The target is YwzG, a putative DNA-binding protein from bacteria.

Target sequence: MRITKDLVAASATPLVLGILAEGQSYGYAILRQVDELSGGQLEWTEGLLYPLLHRLERLGHVDSAWETPDGGRRRKYYRITEQGRAELAAQRQQWAAVVETLRGVWSATQFVRPMPALLWEVGG

The starting binder has 64 residues and two helices: SDEELEKKMKELDELLKKVTEMVEKYHREGGGSLEEFVAIHTLIVAAASLLIEVIRRLAERAAQ

Modelled complex:
Amino acid sequence: MRITKDLVAASATPLVLGILAEGQSYGYAILRQVDELSGGQLEWTEGLLYPLLHRLERLGHVDSAWETPDGGRRRKYYRITEQGRAELAAQRQQWAAVVETLRGVWSATQFVRPMPALLWEVGG
Amino acid sequence: SDEELEKKMKELDELLKKVTEMVEKYHREGGGSLEEFVAIHTLIVAAASLLIEVIRRLAERAAQ
Repeated sequence: MRITKDLVAASATPLVLGILAEGQSYGYAILRQVDELSGGQLEWTEGLLYPLLHRLERLGHVDSAWETPDGGRRRKYYRITEQGRAELAAQRQQWAAVVETLRGVWSATQFVRPMPALLWEVGG
Repeated sequence: SDEELEKKMKELDELLKKVTEMVEKYHREGGGSLEEFVAIHTLIVAAASLLIEVIRRLAERAAQ
């Protein structure tokens, strides 16, 4: 259970950066877009997203500004930085390694080594 | 229950093959759309989640 939560949290960075690479956005809009693009398969919450945005800003991968669109309420908009784009590209390059690791774990899980024949004695 | 686990194991095999092919195509073509990027990432997360579940169930069966 905790491993699953950590995996969801660890996997969120490339999606946020990918969304922001298409244009600036704000927290609620990012949540809605993830839900739409994933077909509802990712269950993101404000409790996951906002700490991630804060961390990405601290790391310099995004920056933010308060804006008040015409007729709308004041919102904190996030934008990807050049450092964030470099991080996104690095994440994309790691996909092959991640998939290979999953395949390796799966292969090791499926192949339980049988008891070696040296552990039985044939009296014949 | 054993039938359900075997079905999930088959699903995991197919999912890992599919996402491998999608990642290879994505890199060979120099990237793709945001929709393709999200789809690949979603499938990687799904594969990791399914692997964890299958490992847990296999450990349960071994403990019987």

The site is mostly helical, spanning target residues from L7 to L42 and from R92 to R113. All structures and binding effects described here are computed, and none is measured. Each design makes swaps in the reference, the best binder so far.

## Design 1

What follows from swapping L to F at position 34 and E to L at position 35?

Prediction: Binding is far weaker, and no reliable complex emerges. In the reference, binder L34 nestles against target G18, I19, E22 and L37, while E35 grazes L37. An aromatic ring may crowd this spot, but the two effects cannot be separated.

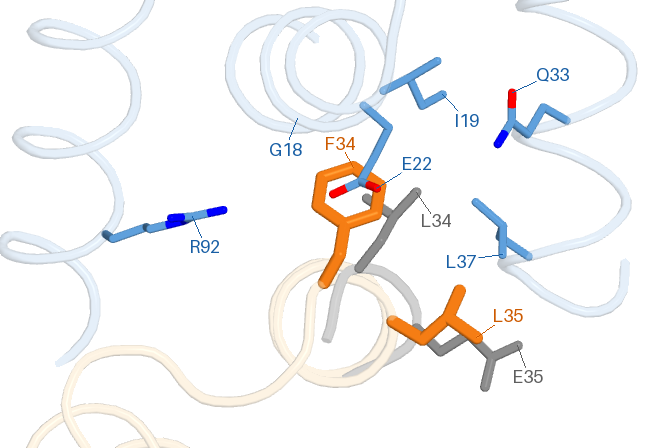
The swaps at 34 and 35 overlaid on the reference pose, with old side chains gray, new ones orange and target residues, including G18, I19 and L37, blue. These views use one predicted model apiece and draw its polar contacts as dashes; the text follows the consensus of the predictions, so the two can differ.

## Design 2

How does I to F at position 44 fare?

Prediction: Affinity is lower. The ring keeps target W95 and trades V99 for V98 and L102. Binder V23, Y26 and F37 all lose W95, suggesting that the extra bulk disturbs its neighbors.

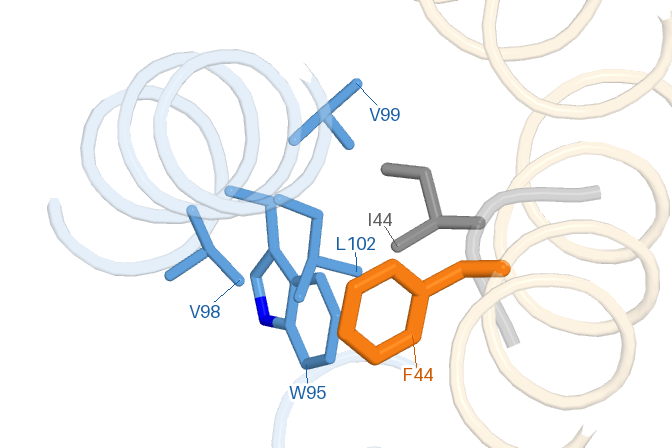
I to F at 44, with target W95, V98, V99 and L102.

## Design 3

What does A to L at position 48 do?

Prediction: It weakens binding. Leucine touches target L7 and L102, as alanine does, but binder Y26 and H27 lose their hydrogen bonds to target R92. The larger side chain may shift the binder.

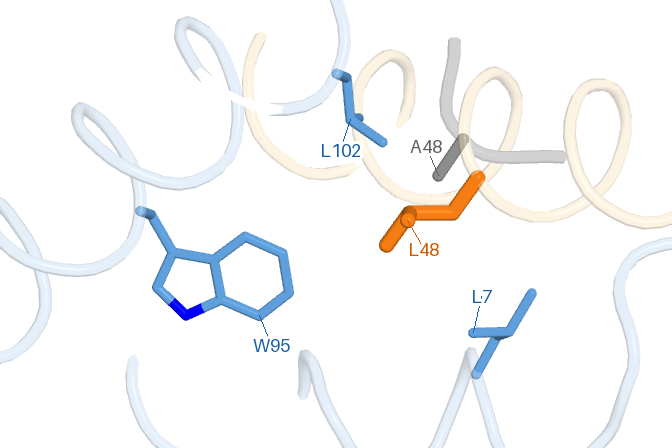
A to L at 48, with target L7, W95 and L102.

## Design 4

What about L to F at position 51?

Prediction: Affinity is about the same. Both side chains contact target L102, V105 and W106, so this hydrophobic patch seems to accept either. The reference stays.

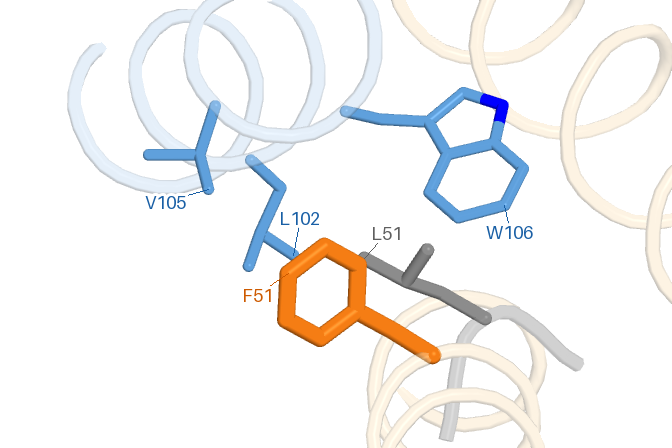
L to F at 51, with target L102, V105 and W106.

## Design 5

How do Y to Q at position 26 and L to F at position 34 fare together?

Prediction: The loss is large, with no dependable binding pose. Glutamine removes the tyrosine that hydrogen-bonds to target R92 and lies against W95. Phenylalanine at 34 is again a suspect, though never tested alone.

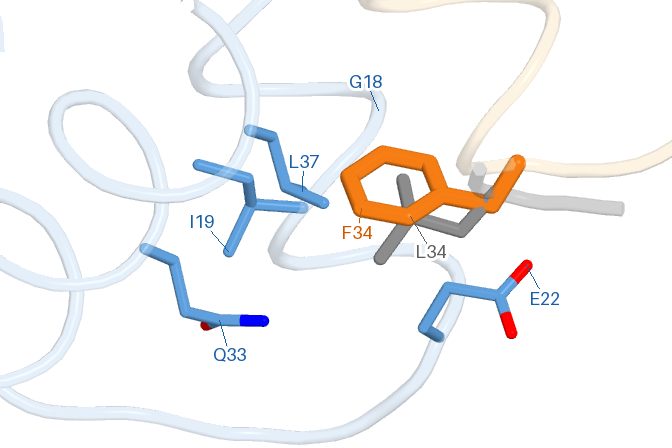
L to F at 34, with target G18, I19, E22 and L37.

## Design 6

What happens with L to V at position 51?

Prediction: This design is expected to be a weaker binder. Valine keeps target L102 but loses V105 and W106, probably because it lacks the reach of leucine or phenylalanine.

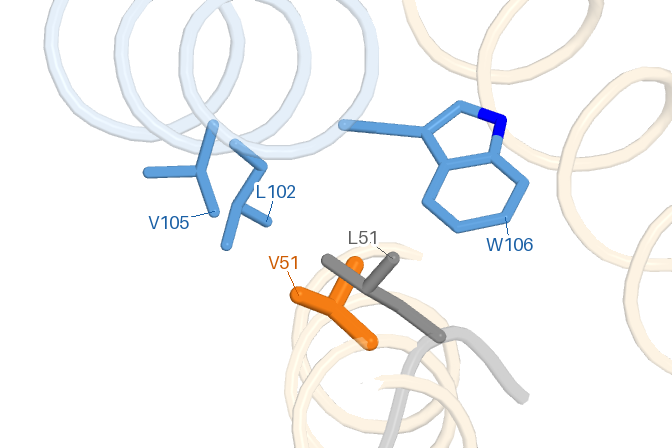
L to V at 51, with target L102, V105 and W106.

## Design 7

What comes of L to R at position 16 with I to T at position 44?

Prediction: Affinity is much lower, and the binder cannot be placed reliably. In the reference, binder L16 meets target L102, R103 and W106, and I44 meets W95 and V99. Both swaps bring polar groups to a largely hydrophobic face, and either could be responsible.

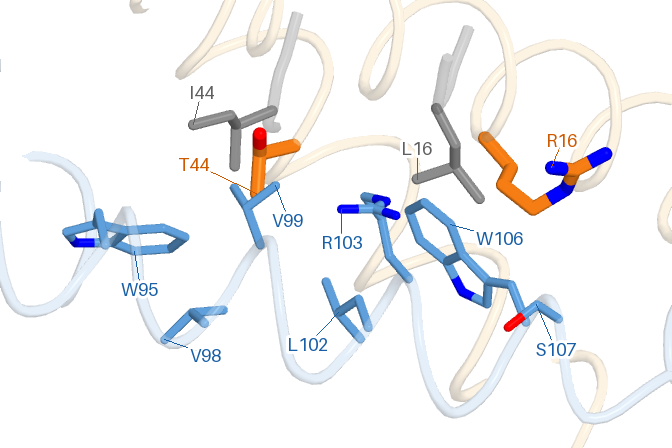
The swaps at 16 and 44, with target W95, V99, L102, R103 and W106.

## Design 8

How does H to V at position 41 affect binding?

Prediction: The design binds more tightly and becomes the reference. Histidine contacts target S11, P14 and L15 and hydrogen-bonds to the S11 backbone. Valine keeps only L15, while binder I44 gains target V98. A compact nonpolar residue may fit well enough to outweigh the lost bond.

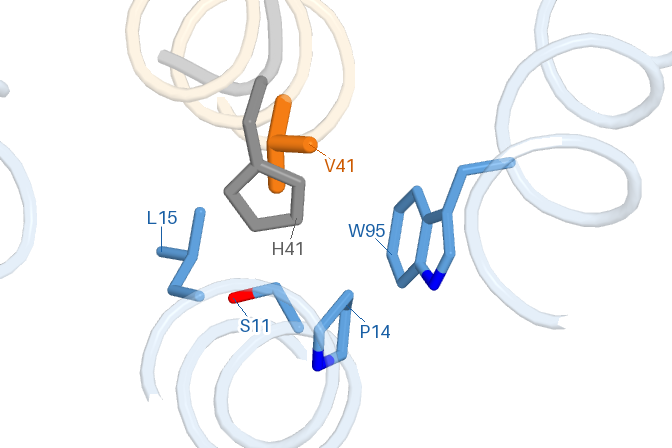
H to V at 41, with target S11, P14, L15 and W95.

## Design 9

What is the effect of T to L at position 20?

Prediction: Predicted affinity is lower. Leucine keeps target R103 and adds V99, while binder H27 loses target A96. These contacts offer no clear explanation.

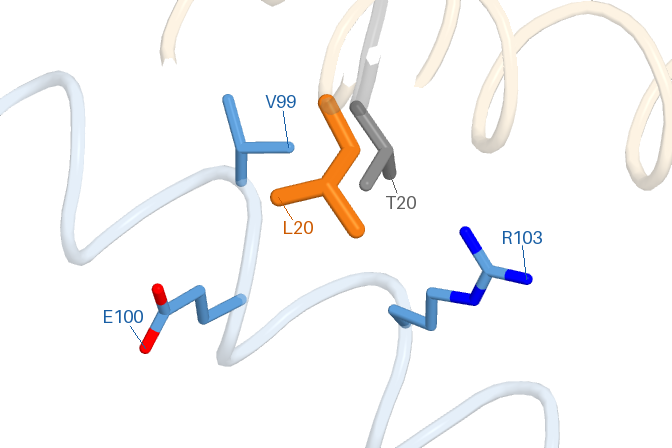
T to L at 20, with target V99, E100 and R103.

## Design 10

What about T to S at position 42 with A to E at position 48?

Prediction: Binding is far weaker, and no credible complex forms. In the reference, binder T42 touches target S38, Q41 and L42, and A48 touches L7 and L102. Burying a charge between those leucines is plausibly costly, but serine's lost methyl group could also matter.

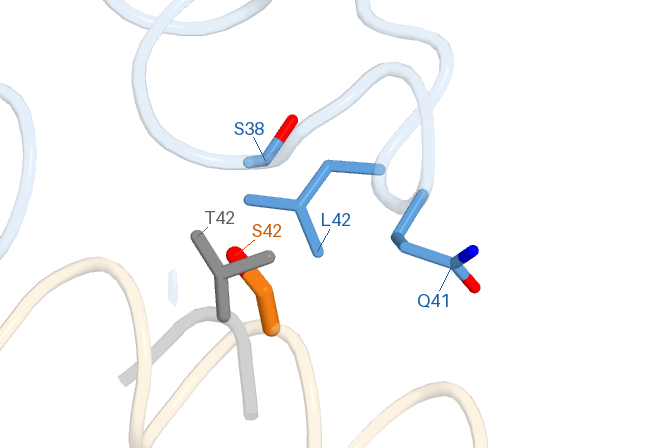
T to S at 42, with target S38, Q41 and L42.

## Design 11

What follows from V to L at position 45 and V to I at position 54?

Prediction: The pair strengthens binding and is carried forward. Binder L45 keeps target I3, L7 and W95 and adds S11, while I54 retains valine's contact with W106. Slightly larger hydrophobic groups may fill space better, though neither swap can be credited alone.

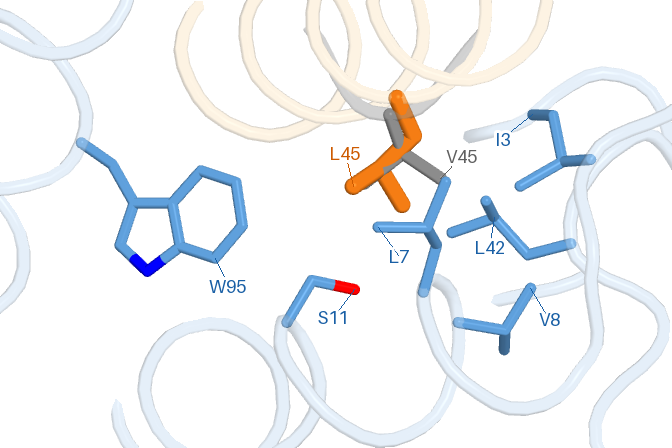
V to L at 45, with target I3, L7, S11 and W95.

## Design 12

How does I to K at position 54 fare?

Prediction: This is expected to be a much weaker binder. Lysine still touches target W106, but binder I44 loses target V98. The surface by the tryptophan probably suits valine or isoleucine better than a flexible, charged chain.

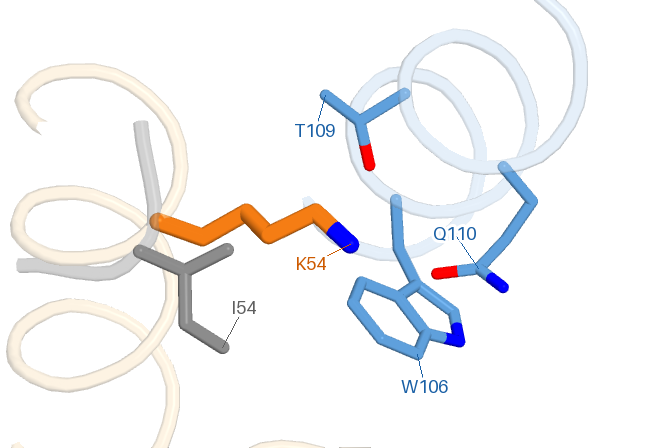
I to K at 54, with target W106, T109 and Q110.

## Design 13

What does K to E at position 7 do?

Prediction: Binding is essentially unchanged, and the reference stands. Neither side chain makes lasting contact with the target, which likely explains why reversing the charge matters so little.

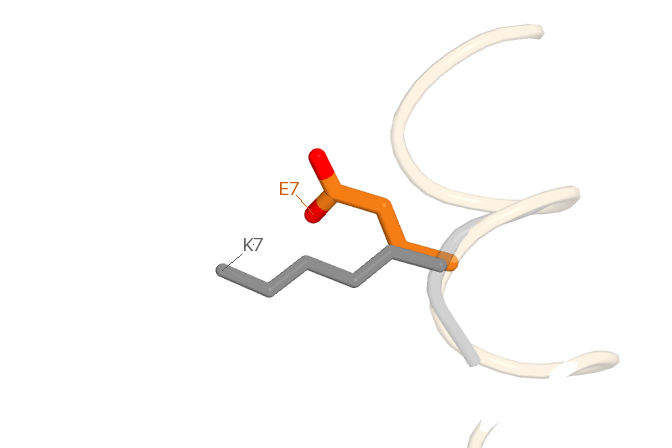
K to E at 7, with no target residue near enough to draw.

## Design 14

What comes of L to M at position 12 with T to I at position 42?

Prediction: Affinity is higher, giving a new reference. Methionine preserves leucine's contact with target W106. At 42, threonine's contact with target Q41 gives way to isoleucine's with S38 and L42. Added hydrophobic contact may help, but the swaps are only tested together.

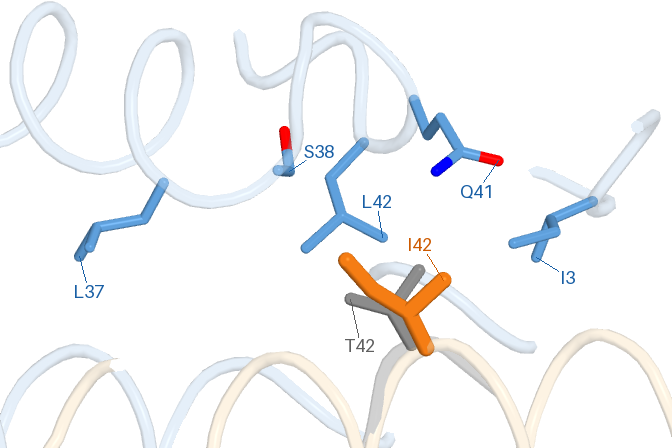
T to I at 42, with target L37, S38, Q41 and L42.

## Design 15

What happens with F to I at position 37?

Prediction: The design binds far more weakly. Isoleucine keeps target R92 and W95 but gives up the ring's contacts with P14 and L15, apparently without enough in return.

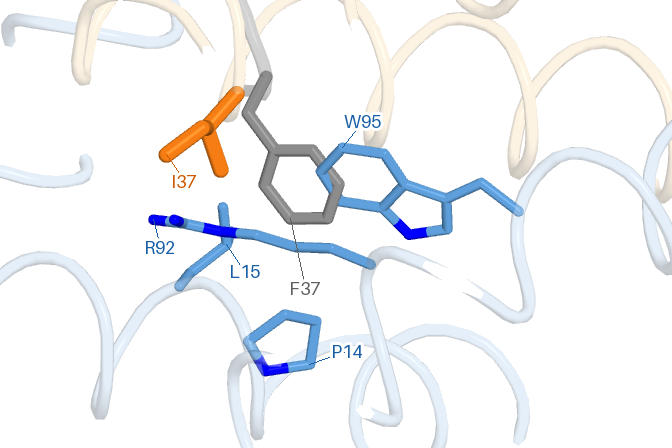
F to I at 37, with target P14, L15, R92 and W95.

## Design 16

How does L to I at position 58 affect binding?

Prediction: There is no appreciable change, so leucine stays. Both residues only brush target T109. The salt bridge from binder E6 to target R113 disappears without evident cost.

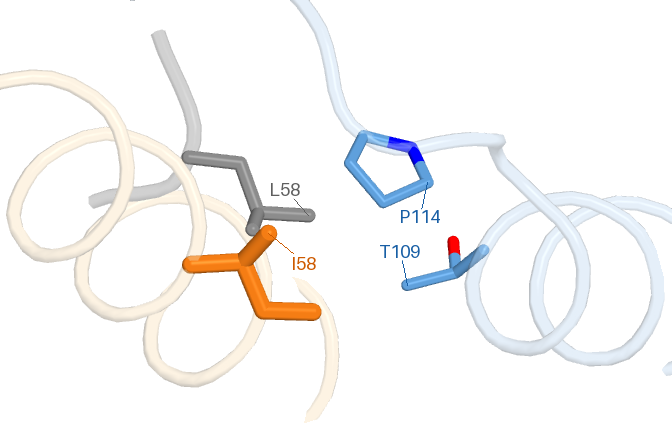
L to I at 58, with target T109 and P114.

## Design 17

What about V to D at position 41?

Prediction: The result is a large predicted loss. In the current reference, valine lightly touches target S11, L15 and W95. Aspartate sits against L15 with no salt bridge, so it probably pays for shedding water around its charge.

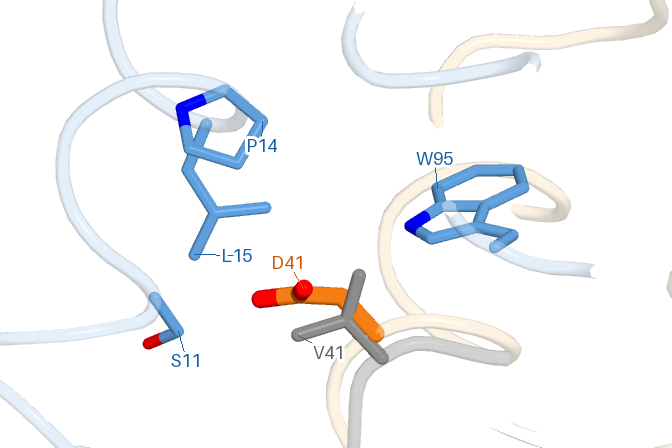
V to D at 41, with target S11, P14, L15 and W95.

## Design 18

What is the effect of F to D at position 37?

Prediction: Binding is stronger, and the swap is kept. Like isoleucine, aspartate loses target P14 and L15 while keeping R92 and W95. It also forms a salt bridge with R92, which plausibly supplies the compensation that isoleucine lacks.

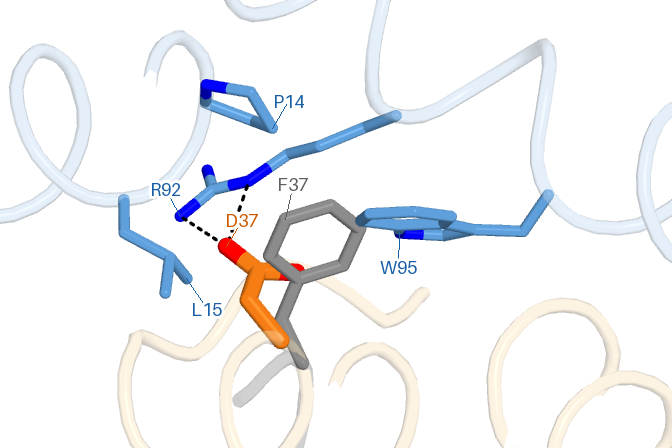
F to D at 37, with target P14, L15, R92 and W95.

## What the target favors

Design 18 is the best overall and is predicted to bind far more tightly than the start, with a confidently modelled interface. It carries M12, D37, V41, I42, L45 and I54.

Final sequence: SDEELEKKMKEMDELLKKVTEMVEKYHREGGGSLEEDVAIVILILAAASLLIEIIRRLAERAAQ

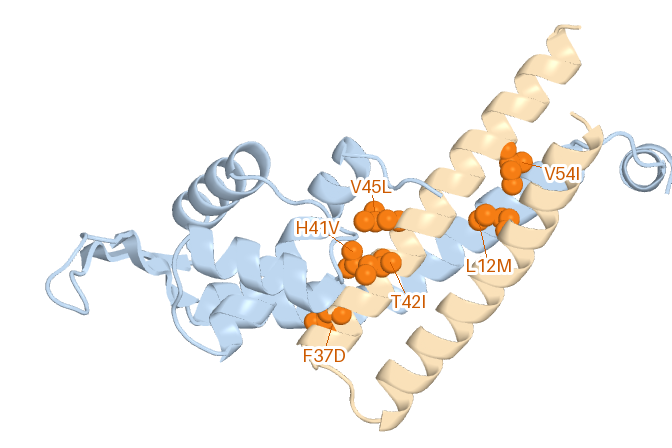
The final complex, with the target pale blue, the binder pale orange and side chains that differ from the start as orange spheres.

The predictions favor a mostly hydrophobic interface. Binder M9, M12, L16, L51 and I54 surround target W106, and D13 hydrogen-bonds to it. Position 51 needs the reach of leucine or phenylalanine, and 54 suits a branched nonpolar residue. Binder V23, Y26, I40 and I44 cover target W95. Valine is preferred at 41, against target L15, while L45 and I42, each introduced in a pair, meet target L7 and L42 respectively. Charge is favored where it has a partner, as binder D37 does in target R92.

The predictions argue against aspartate at 41, lysine at 54, isoleucine at 37, valine at 51 and extra bulk at 20, 44 or 48. Phenylalanine at 34 and polar or charged residues at 16, 44 and 48 also look risky, though that evidence comes only from paired swaps.